The target is BolA, a bacterial protein associated with cell shape and division. The binder is an antibody Fv made of heavy-chain (HC) and light-chain (LC) variable domains.

Target sequence: MDAATVEALLQADLADCEFVVNGEGANYDITVVGDVFEGLRPVQRQQRVYAALSDTIASGDIHAVNIRTYTRAQWQQQSQG

Starting design: VH: EVQLQQSGAELVRPGALVKLSCKASGFTLSNYIIHWVKQRPEQGLELIGWIYAKVDDTIYDPKFQDKASITADTSSNTAYLQLSSLTSEDTAVYYCARLVNSRLAYWGQGTTLTVSS VL: DIKMTQSPSSMSASLGESVTITCKASRDIFGILSWYQQKPWKSPKTLIYYADILEDGVPSRFSGSGSGQDYSLTISSLESDDTATYYCLQSLDGPKTFGSGTKLELK

Here is the predicted structure of the unmutated complex.
Amino acid sequence: MDAATVEALLQADLADCEFVVNGEGANYDITVVGDVFEGLRPVQRQQRVYAALSDTIASGDIHAVNIRTYTRAQWQQQSQG
Amino acid sequence: EVQLQQSGAELVRPGALVKLSCKASGFTLSNYIIHWVKQRPEQGLELIGWIYAKVDDTIYDPKFQDKASITADTSSNTAYLQLSSLTSEDTAVYYCARLVNSRLAYWGQGTTLTVSS
Amino acid sequence: DIKMTQSPSSMSASLGESVTITCKASRDIFGILSWYQQKPWKSPKTLIYYADILEDGVPSRFSGSGSGQDYSLTISSLESDDTATYYCLQSLDGPKTFGSGTKLELK
Repeated sequence: MDAATVEALLQADLADCEFVVNGEGANYDITVVGDVFEGLRPVQRQQRVYAALSDTIASGDIHAVNIRTYTRAQWQQQSQG
Repeated sequence: EVQLQQSGAELVRPGALVKLSCKASGFTLSNYIIHWVKQRPEQGLELIGWIYAKVDDTIYDPKFQDKASITADTSSNTAYLQLSSLTSEDTAVYYCARLVNSRLAYWGQGTTLTVSS
Repeated sequence: DIKMTQSPSSMSASLGESVTITCKASRDIFGILSWYQQKPWKSPKTLIYYADILEDGVPSRFSGSGSGQDYSLTISSLESDDTATYYCLQSLDGPKTFGSGTKLELK
């Protein structure tokens, strides 16, 4: 599976989010930006992203993912400095 | 308006094969994950599997791996569920549904399949 | 597989009352749970997703709550239109699994 396909799977489930997916083969670094994460603890944020890929991970097409999540405000602050 | 229109009721014999359809309107089917759901009479709901036509990805619940085949035709905006080697256990209503934010947000009206000897 | 234990299997209640339906997951599902209403001869309709977010167009007398393994759907101020079977669905980890359903009848 490739990064573009992983990004498409995320886009198909997670509404109103932006994605950055890097990786190849079976291992991916995933960043998701969306205000859906406001008010959630880090593990809850990660689990919403994981749920979009869990069937694909179970089938073996993806082995490992590293997930980072941000609200839009957090993302903007990080990119500015 | 988002709609999923399913094909009409089917009466078939055991051992036969059937192909059920689910036509999308108001959205491009290939941009979304479409699930198929089975409900036997007087029983609950079971997920069969899903298709994401944009990337040609199809996933099945292991119980249905040898029973079901899910396909889509993007030119007709239609998803299909094919069921093979039919038995009385396949008598059910079959739904298609569109996934959004980890829930089945839009549902077809269902197709009744009756397998009768 | 994640098992969903839904209770009660059926209940009766009067117009204007409040009722609560519960689903218990076999492990933490982190709020990745949705609730559905199904009327006789009709397809299911989404009520709640992510445990507590109300689907657009669903009356605010429906509410969801819970965390970890324990989740609830509450219907306040019952109306005759609420006669239906209600299902939960966990969507955290595959295969996705429905609860067994709760049939609600109004007296």

The site is mostly helical, covering Thr5 to Asp13 and Gln47 to Ser59, with nearby loop residues such as Ala15 and Asp61. Numbering is sequential along each chain, and residues without an HC or LC label belong to the target.

Every structure and outcome here is a model's prediction, not a laboratory measurement. Each step is compared with the template, the best design up to that point.

## Step 1: HC 52

HC p.Tyr52Ile, in CDR-H2, is predicted to impair binding. The tyrosine hydrogen-bonds to the backbone of Ala8 and lies against Ala8, Leu9 and Ala12. Isoleucine only grazes them, suggesting that this helix face needs a ring's reach and breadth. The starting design remains the template.

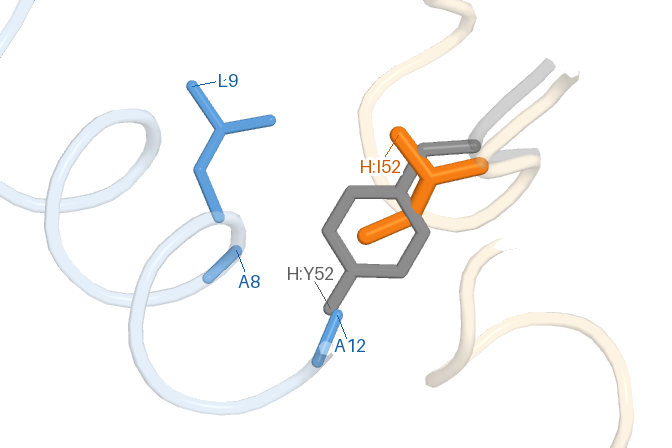
HC p.Tyr52Ile beside Ala8, Leu9 and Ala12, with the old side chain gray, the new one orange and target residues blue. Throughout, dashed lines are the polar contacts of just the one model drawn; the text goes by what most predictions agree on, which may be fewer bonds.

## Step 2: HC 101, LC 32 and 50

Together, HC p.Asn101Ile (CDR-H3), LC p.Ile32Leu (CDR-L1) and LC p.Tyr50Ala (CDR-L2) are expected to reduce affinity sharply. In the template, HC Asn101 hydrogen-bonds to Asp13 and the Ala15 backbone, both LC residues rest on Arg48, and LC Tyr50 also meets Val36. The variant has no reliable pose, so the responsible mutation is unclear, and the set is dropped.

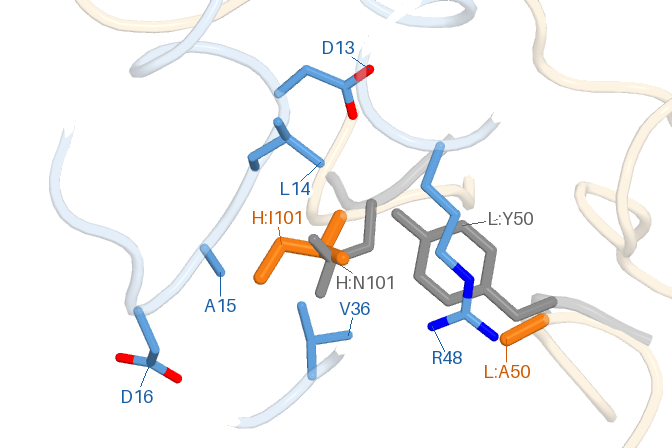
HC p.Asn101Ile and LC p.Tyr50Ala overlaid on the template's pose, near Asp13, Ala15, Val36 and Arg48.

## Step 3: HC 101, LC 32 and 91

With HC p.Asn101Phe, LC p.Ile32Val and LC p.Ser91Gly (CDR-L3), the Fv is predicted to bind much worse. The model cannot place it with confidence. Phenylalanine lacks asparagine's hydrogen-bonding amide, valine offers Arg48 less surface, and glycine may loosen a loop where serine only brushes Ala51. Any of these could contribute, and none is kept.

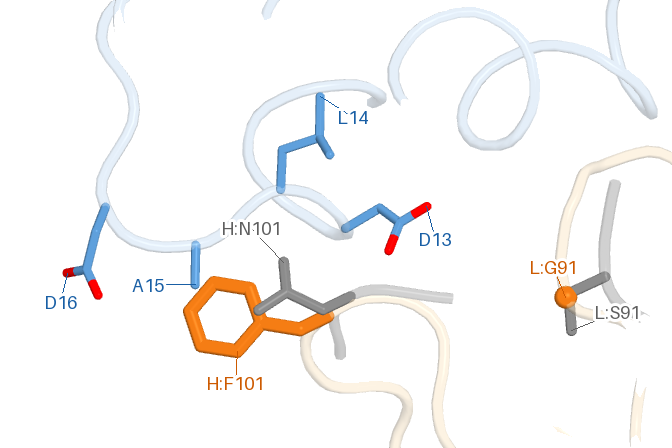
HC p.Asn101Phe and LC p.Ser91Gly superimposed on the template's pose, with target residues Asp13 to Asp16.

## Step 4: HC 31 and 55, LC 50

Combining HC p.Asn31Ile (CDR-H1), HC p.Val55Ala (CDR-H2) and LC p.Tyr50Leu is predicted to impair binding severely. HC Asn31 hardly reaches Ala12, but HC Val55 covers Thr5 and LC Tyr50 covers Val36 and Arg48. Shrinking both may weaken the grip on separate patches, though no dependable pose emerges to confirm it. The template stands.

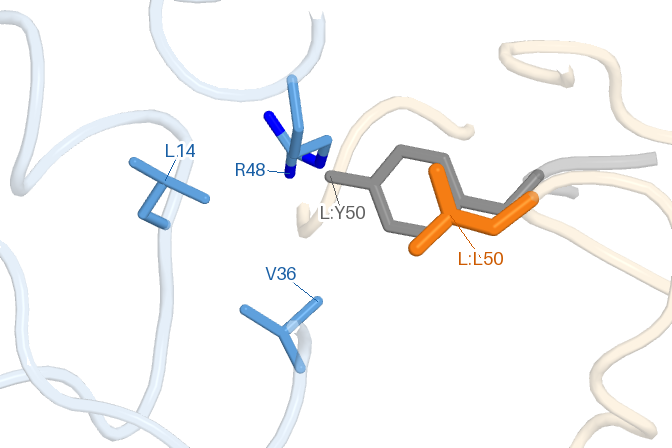
LC p.Tyr50Leu with Leu14, Val36 and Arg48.

## Step 5: LC 92

LC p.Leu92Glu, in CDR-L3, is expected to reduce affinity. Leucine sits against Gln47 and target Tyr50 while its backbone hydrogen-bonds to Ser54. Glutamate keeps only glancing contact, and LC Asp93 also loses target Tyr50. A new bond from the LC Gly94 backbone to Ser54 apparently cannot replace the nonpolar packing, so leucine stays.

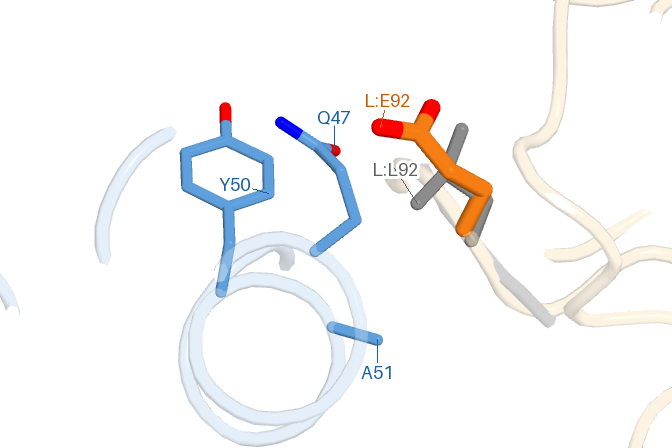
LC p.Leu92Glu beside the target's Gln47, Tyr50 and Ala51.

## Step 6: LC 92

The LC p.Leu92Val variant is predicted to bind worse and is set aside. Valine loses the same packing and the Ser54 bond, and LC Asp93 again parts from target Tyr50. Being hydrophobic seems insufficient: the side chain probably needs length to reach this surface.

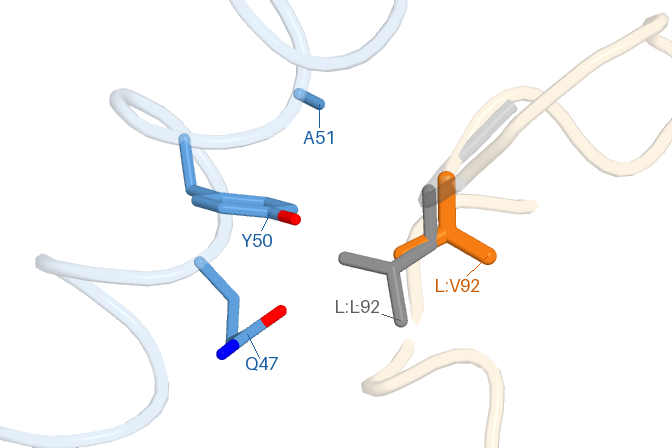
LC p.Leu92Val with the target's Gln47, Tyr50 and Ala51.

## Step 7: LC 94

LC p.Gly94Ser, in CDR-L3, is expected to enhance affinity. Glycine only skims Ser54 and Asp55, whereas serine nestles against Asp55 and hydrogen-bonds to it. A small hydroxyl plausibly suits a carboxylate already engaged by HC Trp50 and LC Lys96. This variant becomes the template.

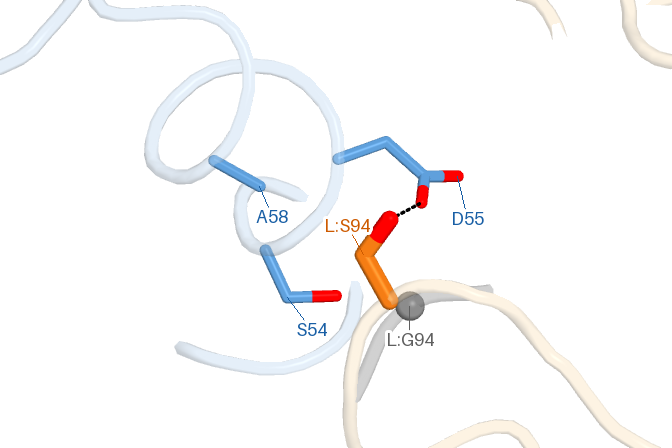
LC p.Gly94Ser next to Ser54, Asp55 and Ala58.

## Step 8: HC 100 and 102, LC 30

HC p.Val100Tyr and HC p.Ser102Arg (CDR-H3), with LC p.Phe30Thr (CDR-L1), are expected to reduce affinity substantially. Tyrosine reaches Ala15 and Asp16, where valine makes little contact. Arginine keeps serine's backbone bond to Asp13, adding a salt bridge there and a bond to the Ala51 backbone. However, threonine retains Gln47 but not Val43, and HC Trp50 loses Leu9 and its Asp55 hydrogen bond. The bulkier CDR-H3 may shift the Fv, despite its new contacts. The template is unchanged.

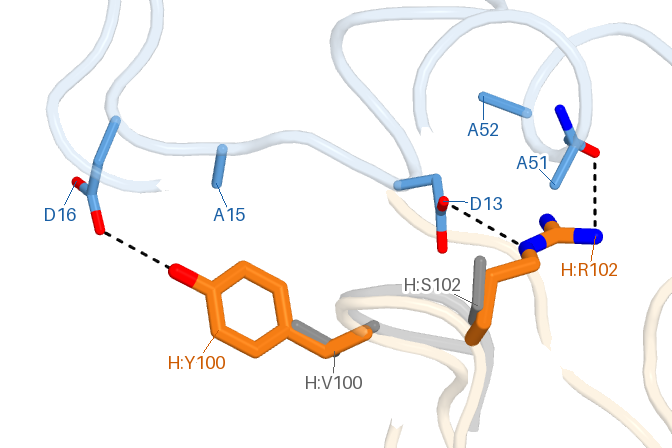
HC p.Ser102Arg and HC p.Val100Tyr among Asp13, Ala15, Asp16 and Ala51.

## Step 9: HC 52 and 57, LC 30

HC p.Tyr52Phe, HC p.Asp57Asn (CDR-H2) and LC p.Phe30Asp leave predicted binding about the same. Phenylalanine loses the Ala8 hydrogen bond but preserves the packing on Ala8, Leu9 and Ala12. Asparagine removes a negative charge near Asp61, and LC Asp30 gives up Val43 while hydrogen-bonding to Gln47. Gains and losses may cancel, but alongside step 1 this suggests that the HC 52 ring matters more than its hydroxyl. Nothing is carried forward.

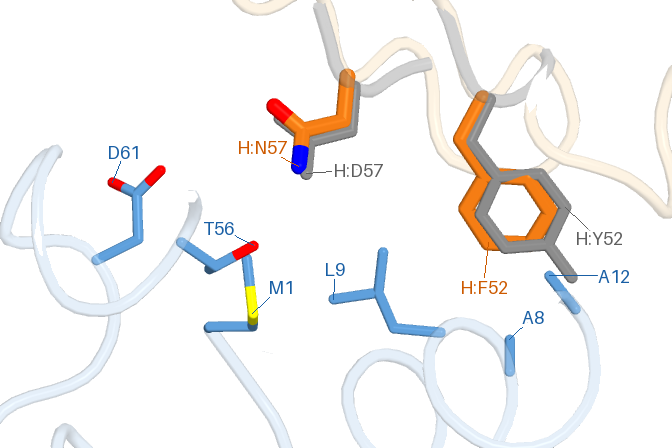
HC p.Tyr52Phe and HC p.Asp57Asn near Ala8, Leu9, Ala12 and Asp61.

## Step 10: HC 99 and 102, LC 92

A design carrying HC p.Leu99Ala (CDR-H3), HC p.Ser102Ile and LC p.Leu92Phe is predicted to bind far worse. In the template, both HC residues engage Asp13, and LC Leu92 meets Gln47, target Tyr50 and Ser54. Shortening one partner of Asp13 and making another bulky and nonpolar could disturb that region. With no trustworthy pose this remains a guess, and the set is discarded.

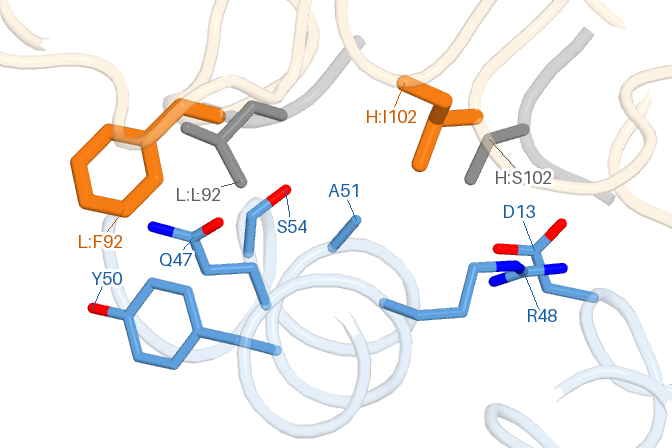
LC p.Leu92Phe and HC p.Ser102Ile with the target's Asp13, Gln47, Tyr50 and Ser54.

## Step 11: HC 31 and 32, LC 91

HC p.Asn31Met and HC p.Tyr32Gly (CDR-H1), plus LC p.Ser91Glu, are predicted to impair binding greatly and are not retained. No convincing pose is found. The original HC residues only brush Ala12, and LC Ser91 only Ala51, so direct contacts explain little. These positions may instead support loop shape.

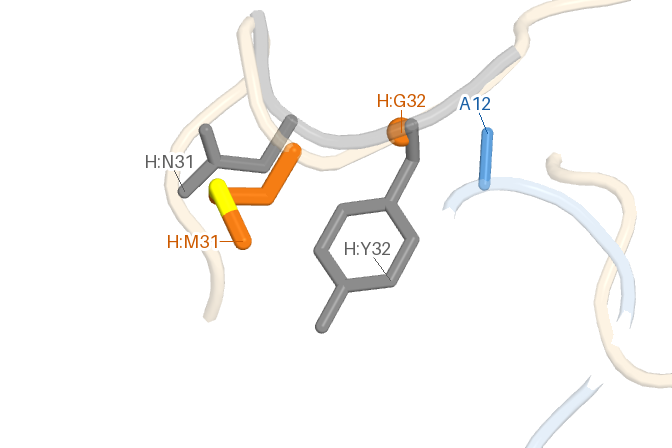
HC p.Asn31Met and HC p.Tyr32Gly laid over the template's pose, beside Ala12.

## Step 12: LC 94

LC p.Ser94Ile is expected to reduce affinity markedly. Isoleucine touches Asp55 and Ala58 but cannot supply serine's hydrogen bond. HC Trp50 also loses its Asp55 bond, and HC Asp57 moves close to that like charge. Since glycine is tolerated here, nonpolar bulk crowding the carboxylate is the likely problem. Serine stays.

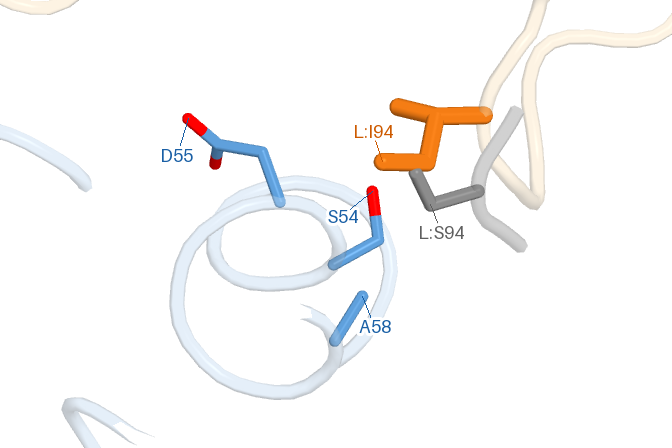
LC p.Ser94Ile beside Ser54, Asp55 and Ala58.

## Step 13: LC 93

With LC p.Asp93Thr, in CDR-L3, the Fv is predicted to bind about as well as the template, which is kept. Aspartate's hydrogen bond and packing with target Tyr50 disappear, and threonine only skims Ser54 and Asp55. HC Trp50 loses Leu9 and Asp55, while new contacts to Ala8, Asp13 and Ala51 may compensate. The bond to target Tyr50 thus looks dispensable.

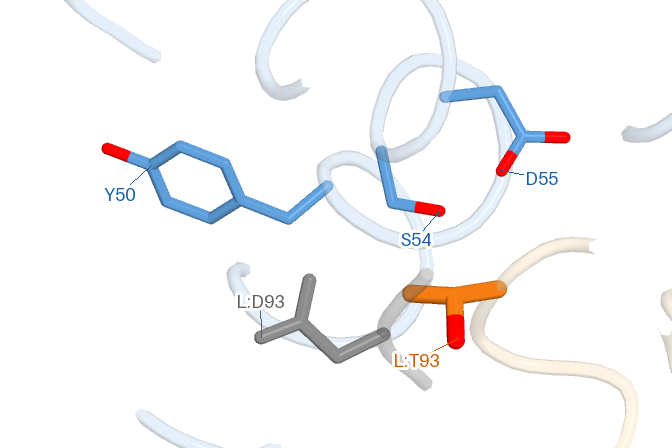
LC p.Asp93Thr with the target's Tyr50, Ser54 and Asp55.

## Step 14: HC 55 and 57, LC 50

The combination of HC p.Val55Leu, HC p.Asp57Gly and LC p.Tyr50His is predicted to bind much worse. Leucine extends from Thr5 to Ala8 and Leu9, glycine removes the charge near Asp61 without making steady contact, and histidine adds a hydrogen bond to Arg48. HC Trp50 loses Leu9, but the contacts hardly account for so large a drop. The template holds.

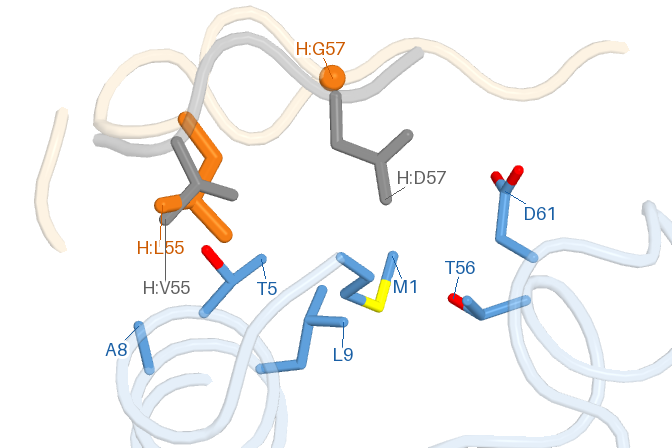
HC p.Val55Leu and HC p.Asp57Gly near Thr5, Ala8, Leu9 and Asp61.

## Step 15: HC 99 and 101, LC 32

Introducing HC p.Leu99Tyr, HC p.Asn101Tyr and LC p.Ile32Val is expected to reduce affinity heavily. HC Tyr99 loses leucine's packing on Asp13. HC Tyr101 keeps the backbone bonds to Asp13 but trades the Ala15 bond for contacts with Leu14, Asp16 and Val36. Valine withdraws from Gln47 and Arg48 and scarcely meets Ala51. The lost packing may outweigh the gains, and none of the mutations is adopted.

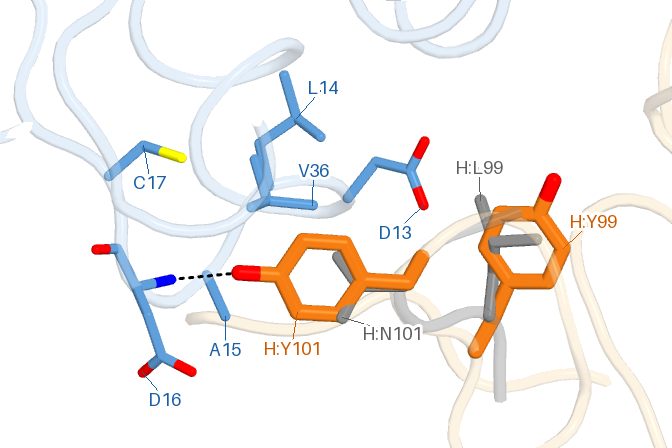
HC p.Asn101Tyr and HC p.Leu99Tyr with Asp13, Leu14, Ala15, Asp16 and Val36.

## Step 16: HC 57 and 99, LC 92

Together, HC p.Asp57Leu, HC p.Leu99Lys and LC p.Leu92Phe are predicted to improve binding. HC Leu57 replaces a likely repulsion from Asp61 with packing on Leu9. HC Lys99 still lies against Asp13 and adds a salt bridge. LC Phe92 preserves the contacts with Gln47, target Tyr50 and Ser54. Nearby, HC Trp50 gains Thr56 and HC Ile59 loses Asp55. Better charge matching is a plausible cause, though no mutation is isolated. All three enter the template.

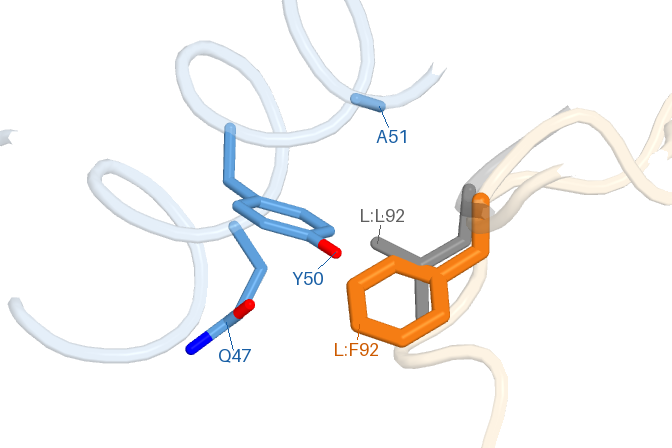
LC p.Leu92Phe beside the target's Gln47, Tyr50 and Ala51.

## The resulting design

The best design carries LC p.Gly94Ser, HC p.Asp57Leu, HC p.Leu99Lys and LC p.Leu92Phe. It is predicted to bind far better than the starting Fv, with a confidently modelled interface.

Final sequence: VH: EVQLQQSGAELVRPGALVKLSCKASGFTLSNYIIHWVKQRPEQGLELIGWIYAKVDLTIYDPKFQDKASITADTSSNTAYLQLSSLTSEDTAVYYCARKVNSRLAYWGQGTTLTVSS VL: DIKMTQSPSSMSASLGESVTITCKASRDIFGILSWYQQKPWKSPKTLIYYADILEDGVPSRFSGSGSGQDYSLTISSLESDDTATYYCLQSFDSPKTFGSGTKLELK

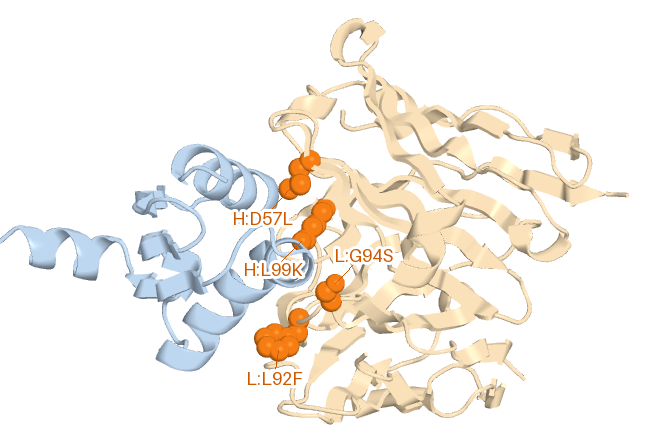
The whole final complex, with BolA pale blue, the Fv pale orange and side chains that differ from the start as orange spheres.

## What BolA wants from a binder

The predictions favor polar partners for two target aspartates. Asp13 takes backbone hydrogen bonds from HC Asn101 and HC Ser102, plus a salt bridge from HC Lys99. Asp55 takes HC Trp50, LC Lys96 and a small hydroxyl at LC 94, the only gain traced to a single mutation.

The surrounding surfaces favor packing: an aromatic ring at HC 52 over Ala8, Leu9 and Ala12, and leucine or phenylalanine at LC 92 against Gln47 and target Tyr50. The best design also places HC Leu57 on Leu9, and LC Ile32 and LC Tyr50 on Arg48. LC 93 appears more forgiving.

The predictions disfavor isoleucine at HC 52 or LC 94, and a short or acidic side chain at LC 92. Evidence from combined mutations also cautions against an acid at HC 57, bulky replacements at HC 100 to 102, and assuming that lightly contacting loop residues are free to change.